Editing an antibody Fv against a Hymenobacter LytTR-type domain

The surface this antibody covers combines a helix, part of a sheet and neighbouring loops. It belongs to an HTH LytTR-type domain-containing protein from Hymenobacter.

Target sequence: MRLAEVWLFEISGSYTQIYFDQHRPLIPRTLQHLEQRLDGRVFFRANRQQIINLNWVESIEPWFSNTLKIRLRGGPEVEVSRQQSGRFRELLSL

Starting heavy and light chains: VH: QVQLVQSGAEVKKPGASVKVSCKASGYTITKDDVHWVRQAPGQGLEWMGEIDVLDDTTNYNEKFNTRVTMTRDTSTSTVYMELSSLRSEDTAVYYCVLEAFSEVVLGLQYWGQGTTVTVSS VL: DIQLTQSPSFLSASVGDRVTITCSASTSDGVIEWYQQKPGKAPKLLIYTNSFLASGVPSRFSGSGSGTEFTLTISSLQPEDFATYYCHQASSSPSTFGQGTKLEIK

This is the structural model for those sequences.
Amino acid sequence: MRLAEVWLFEISGSYTQIYFDQHRPLIPRTLQHLEQRLDGRVFFRANRQQIINLNWVESIEPWFSNTLKIRLRGGPEVEVSRQQSGRFRELLSL
Amino acid sequence: QVQLVQSGAEVKKPGASVKVSCKASGYTITKDDVHWVRQAPGQGLEWMGEIDVLDDTTNYNEKFNTRVTMTRDTSTSTVYMELSSLRSEDTAVYYCVLEAFSEVVLGLQYWGQGTTVTVSS
Amino acid sequence: DIQLTQSPSFLSASVGDRVTITCSASTSDGVIEWYQQKPGKAPKLLIYTNSFLASGVPSRFSGSGSGTEFTLTISSLQPEDFATYYCHQASSSPSTFGQGTKLEIK
């Protein structure tokens, strides 16, 4: 598996679930551990539970309480927390 | 291609210390994790601990916590494991293992050739 | 600490045999890896997350299991498969290995 093929990292109990193609392997590394290492131009910490691949973002719309709702290619939806929304808008320009 | 080259075999007396080096070639260790795993003759694998090369934090197996020190030299892509107060039961092959954070983030991927440490009086 | 117990510790088999090795974890929710080690060499990753094949690993290897019970299966044993096999967990510190299963030629 290559990192470029991964479109989502998500907390799953004491593990992090990796999403690529139809596969959902688990790793014993925290999102904080991953966030420190992942290329911040490609991967973005959307909220406490999820890191997304910005290359998989299909649509973005405003959501409740100054959050953003994004749709990734293939259908999953992710909420960008209020704390992260400003940085998200900056990374995507405008 | 990633290769981990470890320092040569060591013969030590009880009470001494040993410091094993592990150098990456074909890869620069920057934001990766390096583990140390040992194997006594005819026995299984035993995890000793890990060092996060990005921020120099360590996590040691409690069994070794007072005797093991892991360090890094990022300028040479080299990590070190030092084991002090050696005993005969520390006789083992010592492996460094690179958990490379560039293409694959799954399991213990790249292993050094091993360093034999013999502790005898 | 999570203890991993492999069964059997030793196995004698012939080329072409189907071989199954088990790994039992002391606590549930284990996610394990399988490693192959030949004499004088470092271990090699075979299986991660219970059932996924590592890159370059032949399809005759398969992993299964969940909770506390995991298996490694070799569907048709080849001469190069005679080795020692270890299960491994890194979900709880310290990370631990099973005691190993030595697979020998009959």
């Amino acid at each position: 598996m290559r990192l470029a093929e991964v479109w989502l990292f998500e907390i799953s109990g004491s593990y992090t679930q990796i999403y690529f193609d139809q596969h959902r392997p688990l790793i014993p590394r925290t999102l904080q551990h991953l966030e420190q290492r992942l290329d911040g131009r490609v991967f973005f910490r959307a909220n406490r539970q999820q890191i997304i691949n910005l290359n998989w973002v299909e649509s973005i719309e405003p959501w409740f309480s100054n959050t953003l709702k994004i749709r990734l290619r293939g259908g999953p939806e992710v909420e960008v927390s209020r704390q992260q929304s400003g940085r998200f808008r900056e990374l995507l320009s405008l | 291609q990633v290769q981990l080259v470890q320092s040569g075999a060591e013969v030590k007396k009880p009470g001494a210390s040993v410091k094993v080096s592990c150098k990456a070639s074909g890869y620069t260790i920057t934001k990766d994790d390096v583990h140390w795993v040992r194997q006594a003759p005819g026995q299984g694998l035993e995890w000793m601990g890990e060092i996060d090369v990005l921020d120099d934090t360590t996590n040691y197996n409690e069994k070794f916590n007072t005797r093991v020190t892991m360090t890094r030299d990022t300028s040479t892509s080299t990590v070190y494991m030092e084991l002090s107060s050696l005993r005969s039961e520390d006789t083992a092959v010592y492996y460094c293992v690179l958990e490379a954070f560039s293409e694959v983030v799954l399991g213990l991927q790249y292993w050094g050739q091993g360093t034999t440490v013999t502790v005898s009086s | 600490d999570i203890q991993l117990t492999q069964s059997p510790s030793f196995l004698s088999a012939s080329v072409g045999d189907r071989v199954t090795i088990t790994c039992s974890a002391s606590t549930s929710d284990g996610v394990i890896e399988w490693y192959q080690q030949k004499p004088g060499k470092a271990p090699k990753l075979l299986i991660y997350t219970n059932s996924f094949l590592a890159s370059g690993v032949p399809s005759r290897f398969s992993g299964s299991g969940s909770g506390t019970e995991f298996t490694l299966t070799i569907s048709s044993l080849q001469p190069e498969d005679f080795a020692t096999y270890y299960c491994h967990q890194a979900s709880s510190s310290p990370s631990t290995f099973g005691q190993g299963t030595k697979l020998e030629i009959k």

On the target, the helix presents H33, L34, Q36 and R37, strands supply Y15 and I18, and a loop runs from H23 to R29. The N-terminal M1 and L3 lie nearby. Numbering is sequential along each chain and follows no antibody scheme.

All structures and binding changes here are computed, and none has been checked by measurement. Each variant is compared with the parent sequence, the best design up to that point.

1. Q: Heavy-chain D52, in CDR-H2, forms a salt bridge with target R37. How would you characterise the outcome of D52->E?
A: Predicted binding is essentially unchanged. The longer glutamate keeps the bridge and also rests against target H33, while heavy-chain F101 trades target L38 for H33. Either acid apparently serves, so D52 stays.

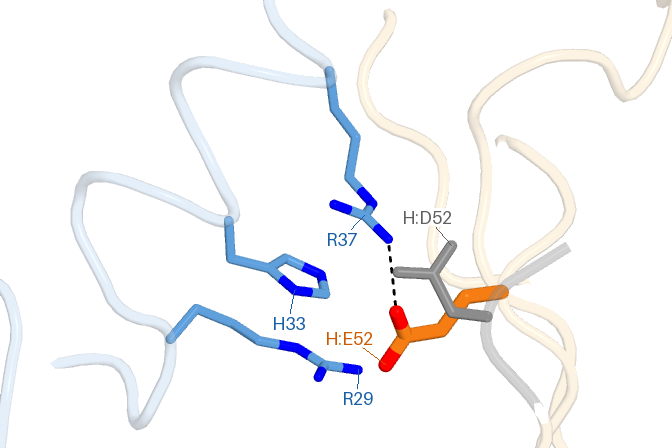
Heavy-chain D52->E beside target R29, H33 and R37, with the old side chain gray, the new one orange and target residues blue. Here and below, any dashes link polar atoms that lie close in one sampled model; a bond that most other predictions lack is treated as absent in the text.

2. Q: Heavy-chain E103, in CDR-H3, grazes target M1 and R2, and light-chain D29, in CDR-L1, makes a backbone hydrogen bond to target Y15. Does heavy-chain E103->Y / light-chain D29->F reduce binding?
A: No, predicted binding holds. Both new rings only skim the same target residues, and light-chain positions 29 and 31 lose their backbone bonds to Y15. Neither ring seems to find a place to bury itself, and neither edit is kept.

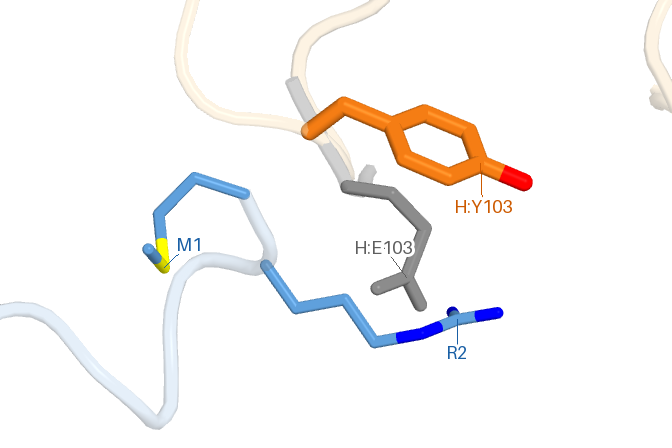
Heavy-chain E103->Y near target M1 and R2.

3. Q: Heavy-chain D33, in CDR-H1, has a salt bridge to target R29 and a hydrogen bond to target H33. Does D33->F leave binding better or worse?
A: Better, by prediction. The phenylalanine lies against target R29, H33 and R37, although heavy-chain F101 loses target L38. Arginine and histidine offer flat faces to a ring, and heavy-chain E50 and E99 still pair with R29, so packing is probably worth more here than another acid. This becomes the parent sequence.

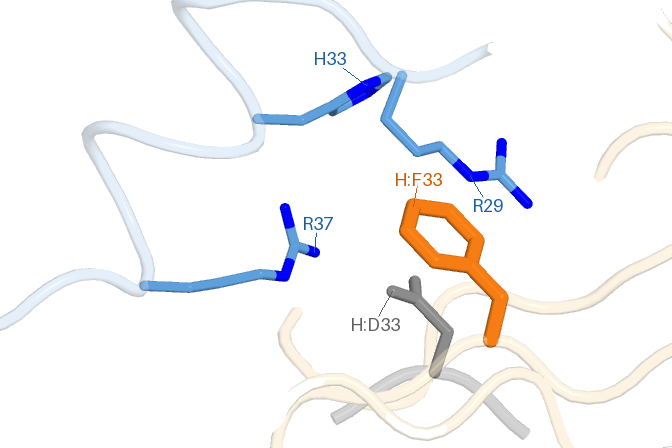
Heavy-chain D33->F among target R29, H33 and R37.

4. Q: Heavy-chain V105 (CDR-H3) and light-chain P94 (CDR-L3) have no stable target contact, while light-chain D29 hydrogen-bonds to target Y15. How would you sum up heavy-chain V105->I / light-chain D29->N / light-chain P94->T?
A: Predicted binding is enhanced. I105 just reaches target I18 and I27, N29 only brushes Y15, T94 makes no lasting contact, and light-chain S91 stops leaning on Y15. Extra hydrophobic reach may help, but these contacts hardly explain the gain, and no edit can be credited alone. All three carry forward.

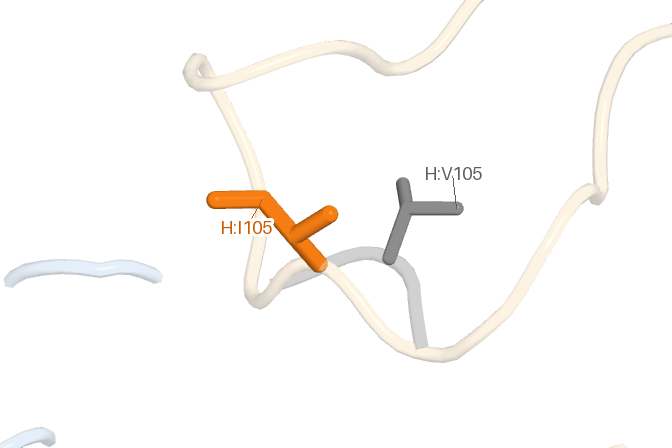
Heavy-chain V105->I, with no target residue near enough to draw.

5. Q: Heavy-chain E103 has only a glancing contact with target M1. Would E103->D help or hurt?
A: Neither, really, in the prediction. Aspartate skims target M1, R2 and L3, and heavy-chain L106 settles against M1. Shortening an acid that has no salt bridge probably matters little. The parent sequence stands.

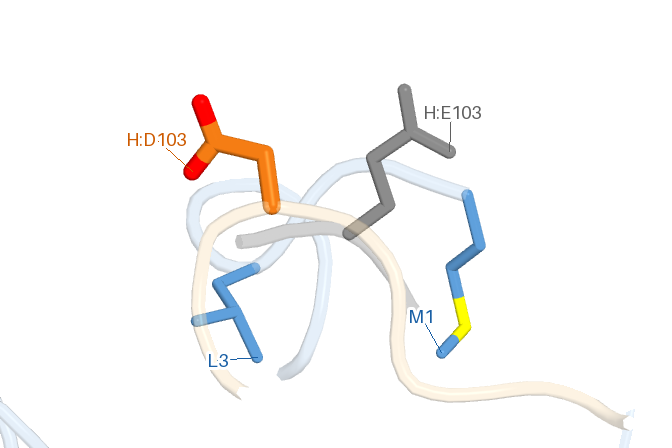
Heavy-chain E103->D near target M1 and L3.

6. Q: Heavy-chain L106, in CDR-H3, rests on target P25. In CDR-L1, G30 grazes target Y15, while V31 bonds to Y15 through its backbone and nestles against Y15 and L26. Where does heavy-chain L106->P / light-chain G30->L / light-chain V31->L stand?
A: Behind the parent sequence in predicted binding, so it is dropped. P106 shifts to target I27, and L30 still only grazes Y15. L31 adds I27 but loses its backbone bond. Light-chain N29 gains bonds to target S14 and Y15, and heavy-chain F101 regains target L38, yet heavy-chain F33 and L54 lose target R37 and Q36, respectively. Adding a proline and removing a glycine may reshape the loops enough to disturb the fit on the helix.

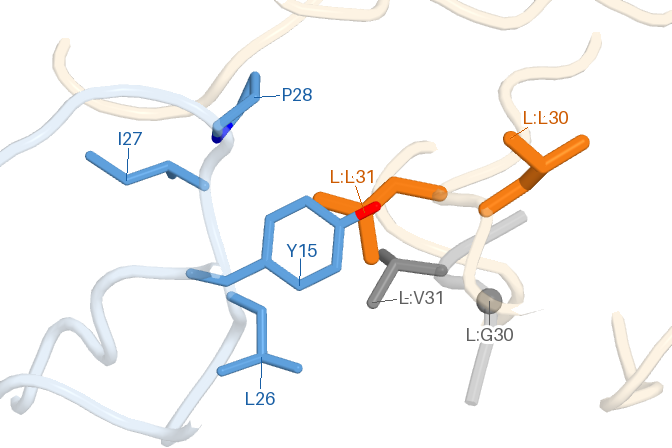
Light-chain V31->L / G30->L beside target Y15, L26, I27 and P28.

7. Q: In CDR-H3, S102 and E103 lightly touch target L3 and M1, respectively, while light-chain A54, in CDR-L2, has no settled contact. How would you characterise heavy-chain S102->I / heavy-chain E103->D / light-chain A54->Q?
A: Computed binding is about the same. The heavy-chain pair keeps its faint contacts, Q54 finds none, and heavy-chain L106 picks up target M1. These sites look too peripheral to matter much, and nothing is kept.

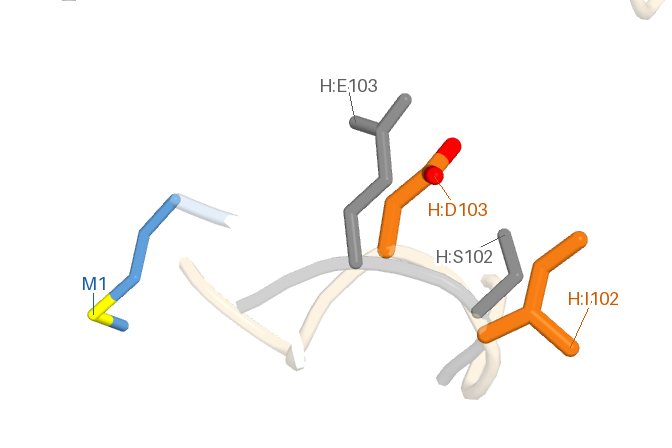
Heavy-chain E103->D / S102->I near target M1.

8. Q: Heavy-chain A100, in CDR-H3, does not steadily engage the target, and E103 grazes target M1. Does heavy-chain A100->R / E103->D reduce binding?
A: No, modelled binding holds. The arginine finds no partner and D103 still grazes M1, while heavy-chain F101 adds target L3 and L38. A new charge with nothing to pair with presumably offers little. The parent sequence stays.

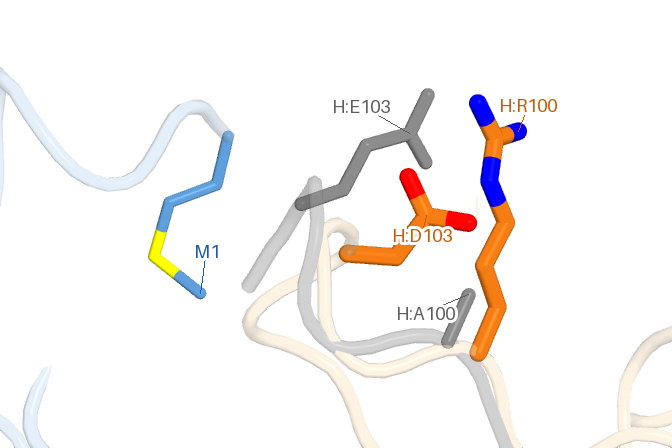
Heavy-chain E103->D / A100->R near target M1.

9. Q: Heavy-chain T57, in CDR-H2, makes no lasting contact, while S102 and E103 skim target L3 and M1. Does heavy-chain T57->E / S102->I / E103->D leave binding better or worse?
A: Neither; predicted binding looks about equal. E57 and I102 have no stable contact, and D103 stays at the edge of M1. The added acid seems poorly placed to use the target's arginines. These edits are set aside.

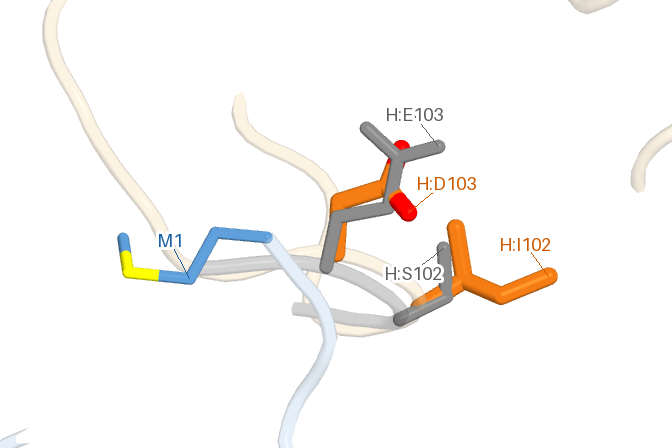
Heavy-chain E103->D / S102->I with target M1.

10. Q: Heavy-chain F33 lies against target R29, H33 and R37, and heavy-chain E99, in CDR-H3, forms a salt bridge with R29. Light-chain framework Y48 rests on target P25. How would you sum up heavy-chain F33->Y / heavy-chain E99->W / light-chain Y48->L?
A: Predicted binding is greatly reduced, and the variant is dropped. Y33 keeps R29 and R37 but loses H33, while W99 and L48 hold no steady contact. Heavy-chain L106 gains target M1 and I18, and light-chain F52 gains target F20, evidently without compensating. Losing the salt bridge and the ring against P25 are plausible causes, though the edits cannot be separated.

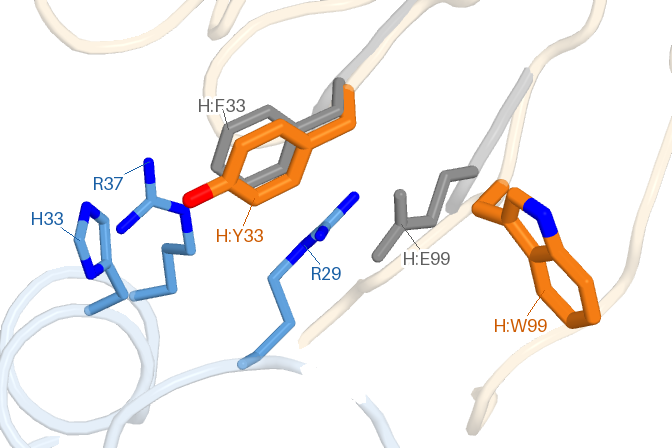
Heavy-chain F33->Y / E99->W beside target R29, H33 and R37.

11. Q: Heavy-chain S102 and E103 sit at the fringe of target L3 and M1. Would S102->I / E103->D, with no other edit, help or hurt?
A: Neither, by computation. Both contacts remain faint, and heavy-chain L106 again meets M1. This suggests the accompanying edits in variants 7 and 9 mask no benefit from the pair, which is not kept.

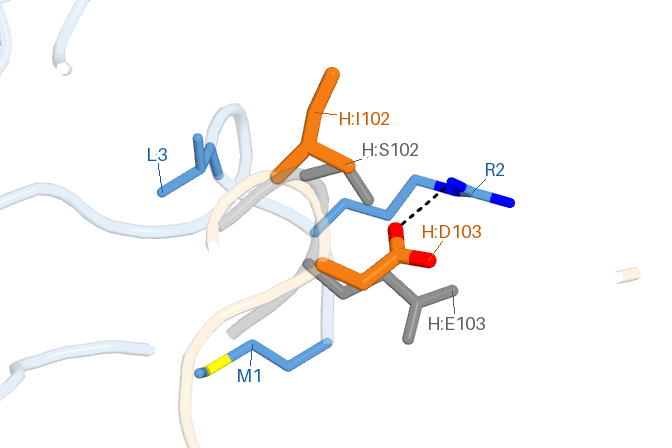
Heavy-chain E103->D / S102->I near target M1, R2 and L3.

12. Q: Heavy-chain S102 just brushes target L3. Where does S102->I stand on its own?
A: Level with the parent sequence in predicted binding. Isoleucine still only brushes L3, and heavy-chain F101 regains target L38. A hydrophobic side chain likely needs closer contact to pay off, so serine stays.

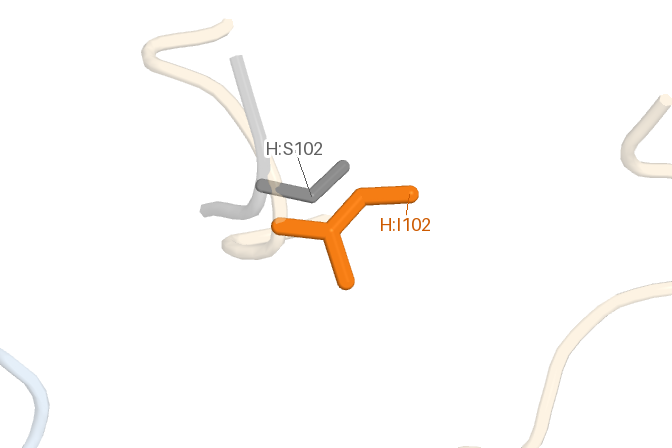
Heavy-chain S102->I, with no target residue close enough to show.

13. Q: Heavy-chain E50, in CDR-H2, forms a salt bridge with target R29, and S102 grazes target L3. How would you characterise heavy-chain E50->P / S102->K?
A: Predicted binding is impaired. P50 loses the bridge, while K102 still grazes L3. Heavy-chain F33 and L54 slip off target R37 and Q36, although F101 and L106 gain target L38 and M1. Position 50 is the likelier culprit, since proline removes the charge and may strain the backbone, but lysine is never tested alone. Neither edit is kept.

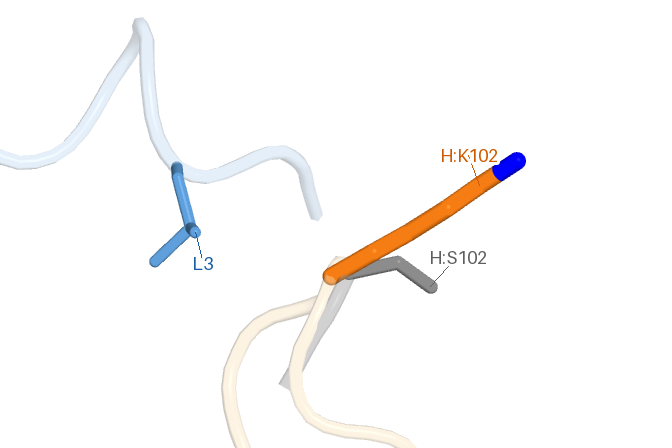
Heavy-chain S102->K near target L3.

14. Q: Heavy-chain F33 sits against target R29, H33 and R37, and light-chain F52, in CDR-L2, covers target H23, R24 and P25. Does heavy-chain F33->W / light-chain F52->I reduce binding?
A: No, it is predicted to increase it. W33 keeps the same partners, while I52 retains only P25. Heavy-chain F101 adds target L3 and L38, and L106 adds target M1. The broader indole may fill its site more fully, or the smaller isoleucine may let the Fv settle closer; this variant cannot say which. It becomes the parent sequence.

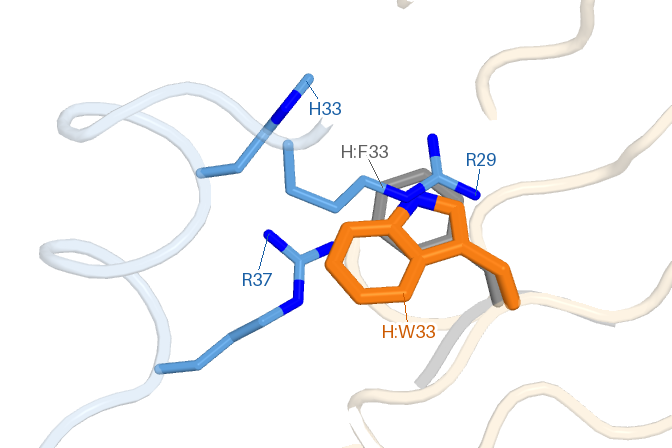
Heavy-chain F33->W among target R29, H33 and R37.

15. Q: Heavy-chain E50 and D52 form salt bridges with target R29 and R37, respectively. Does E50->N / D52->S leave binding better or worse?
A: Worse, by prediction. N50 hardly reaches R29, and S52 offers R37 only a hydrogen bond. Light-chain S92 gains a backbone bond to R29, but heavy-chain W33 and L54 lose target R37 and Q36. Neutral polar groups appear to be poor substitutes for these acids, at least together, so both acids stay.

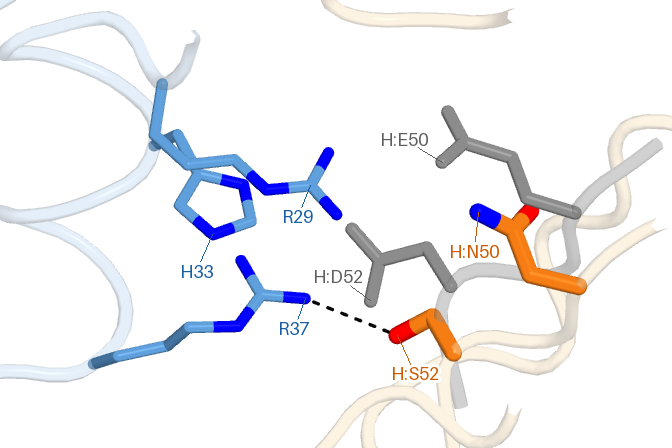
Heavy-chain D52->S / E50->N beside target R29, H33 and R37.

16. Q: Heavy-chain D52 pairs with target R37, and F101, in CDR-H3, nestles among target L3, L34, R37 and L38. How would you sum up heavy-chain D52->H / F101->Q?
A: Predicted binding is greatly reduced. The variant cannot be placed reliably on the target, so its contacts are unknown. Removing an acid beside R37 while putting a polar amide into a leucine-rich patch could well undermine the site, though the blame cannot be divided. It is dropped.

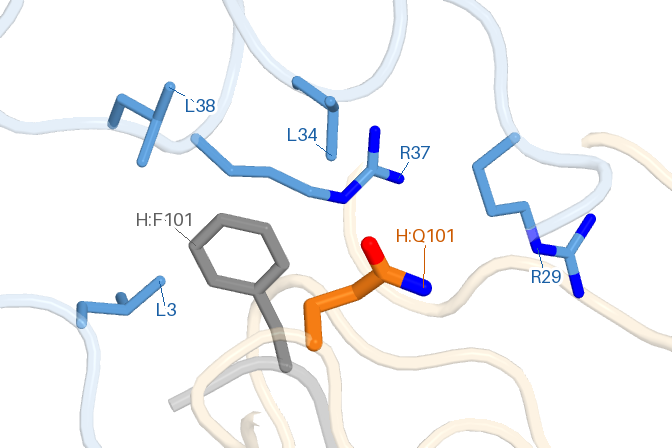
Heavy-chain F101->Q, overlaid on the parent's pose, with target L3, R29, L34, R37 and L38.

The best design overall is variant 14, carrying heavy-chain D33->W / V105->I and light-chain D29->N / F52->I / P94->T relative to the start. Its predicted binding is far better than the starting design's, and its interface is modelled with confidence.

Final sequences: VH: QVQLVQSGAEVKKPGASVKVSCKASGYTITKDWVHWVRQAPGQGLEWMGEIDVLDDTTNYNEKFNTRVTMTRDTSTSTVYMELSSLRSEDTAVYYCVLEAFSEVILGLQYWGQGTTVTVSS VL: DIQLTQSPSFLSASVGDRVTITCSASTSNGVIEWYQQKPGKAPKLLIYTNSILASGVPSRFSGSGSGTEFTLTISSLQPEDFATYYCHQASSSTSTFGQGTKLEIK

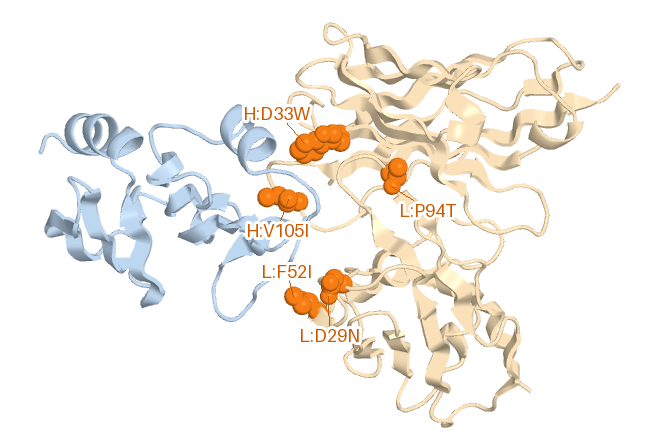
The whole final complex, with the target pale blue, the binder pale orange and side chains that differ from the start as orange spheres.

What does this target want from a binder? Around its R29, H33 and R37, the predictions favor a large aromatic ring at heavy-chain 33, flanked by acids: heavy-chain E50 and E99 for R29, and aspartate or glutamate at heavy-chain 52 for R37. Heavy-chain K31 and L54 also hold R37 in the model, and F101 supplies a hydrophobic ring for the target's L3, L34 and L38.

Along the target's P25 to I27 stretch, the favored design uses hydrophobic side chains at heavy-chain I105 and L106 and light-chain V31, Y48 and I52. Light-chain T49 hydrogen-bonds to the backbone of target L26, and the V31 backbone bonds to target Y15.

The edits tried at heavy-chain 57, 100, 102 and 103 and light-chain 54 bring no predicted gain. The predictions argue against removing the acids at heavy-chain 50, 52 and 99, making heavy-chain 101 polar, or putting proline at heavy-chain 50 or 106, although each of these warnings rests on variants with several edits.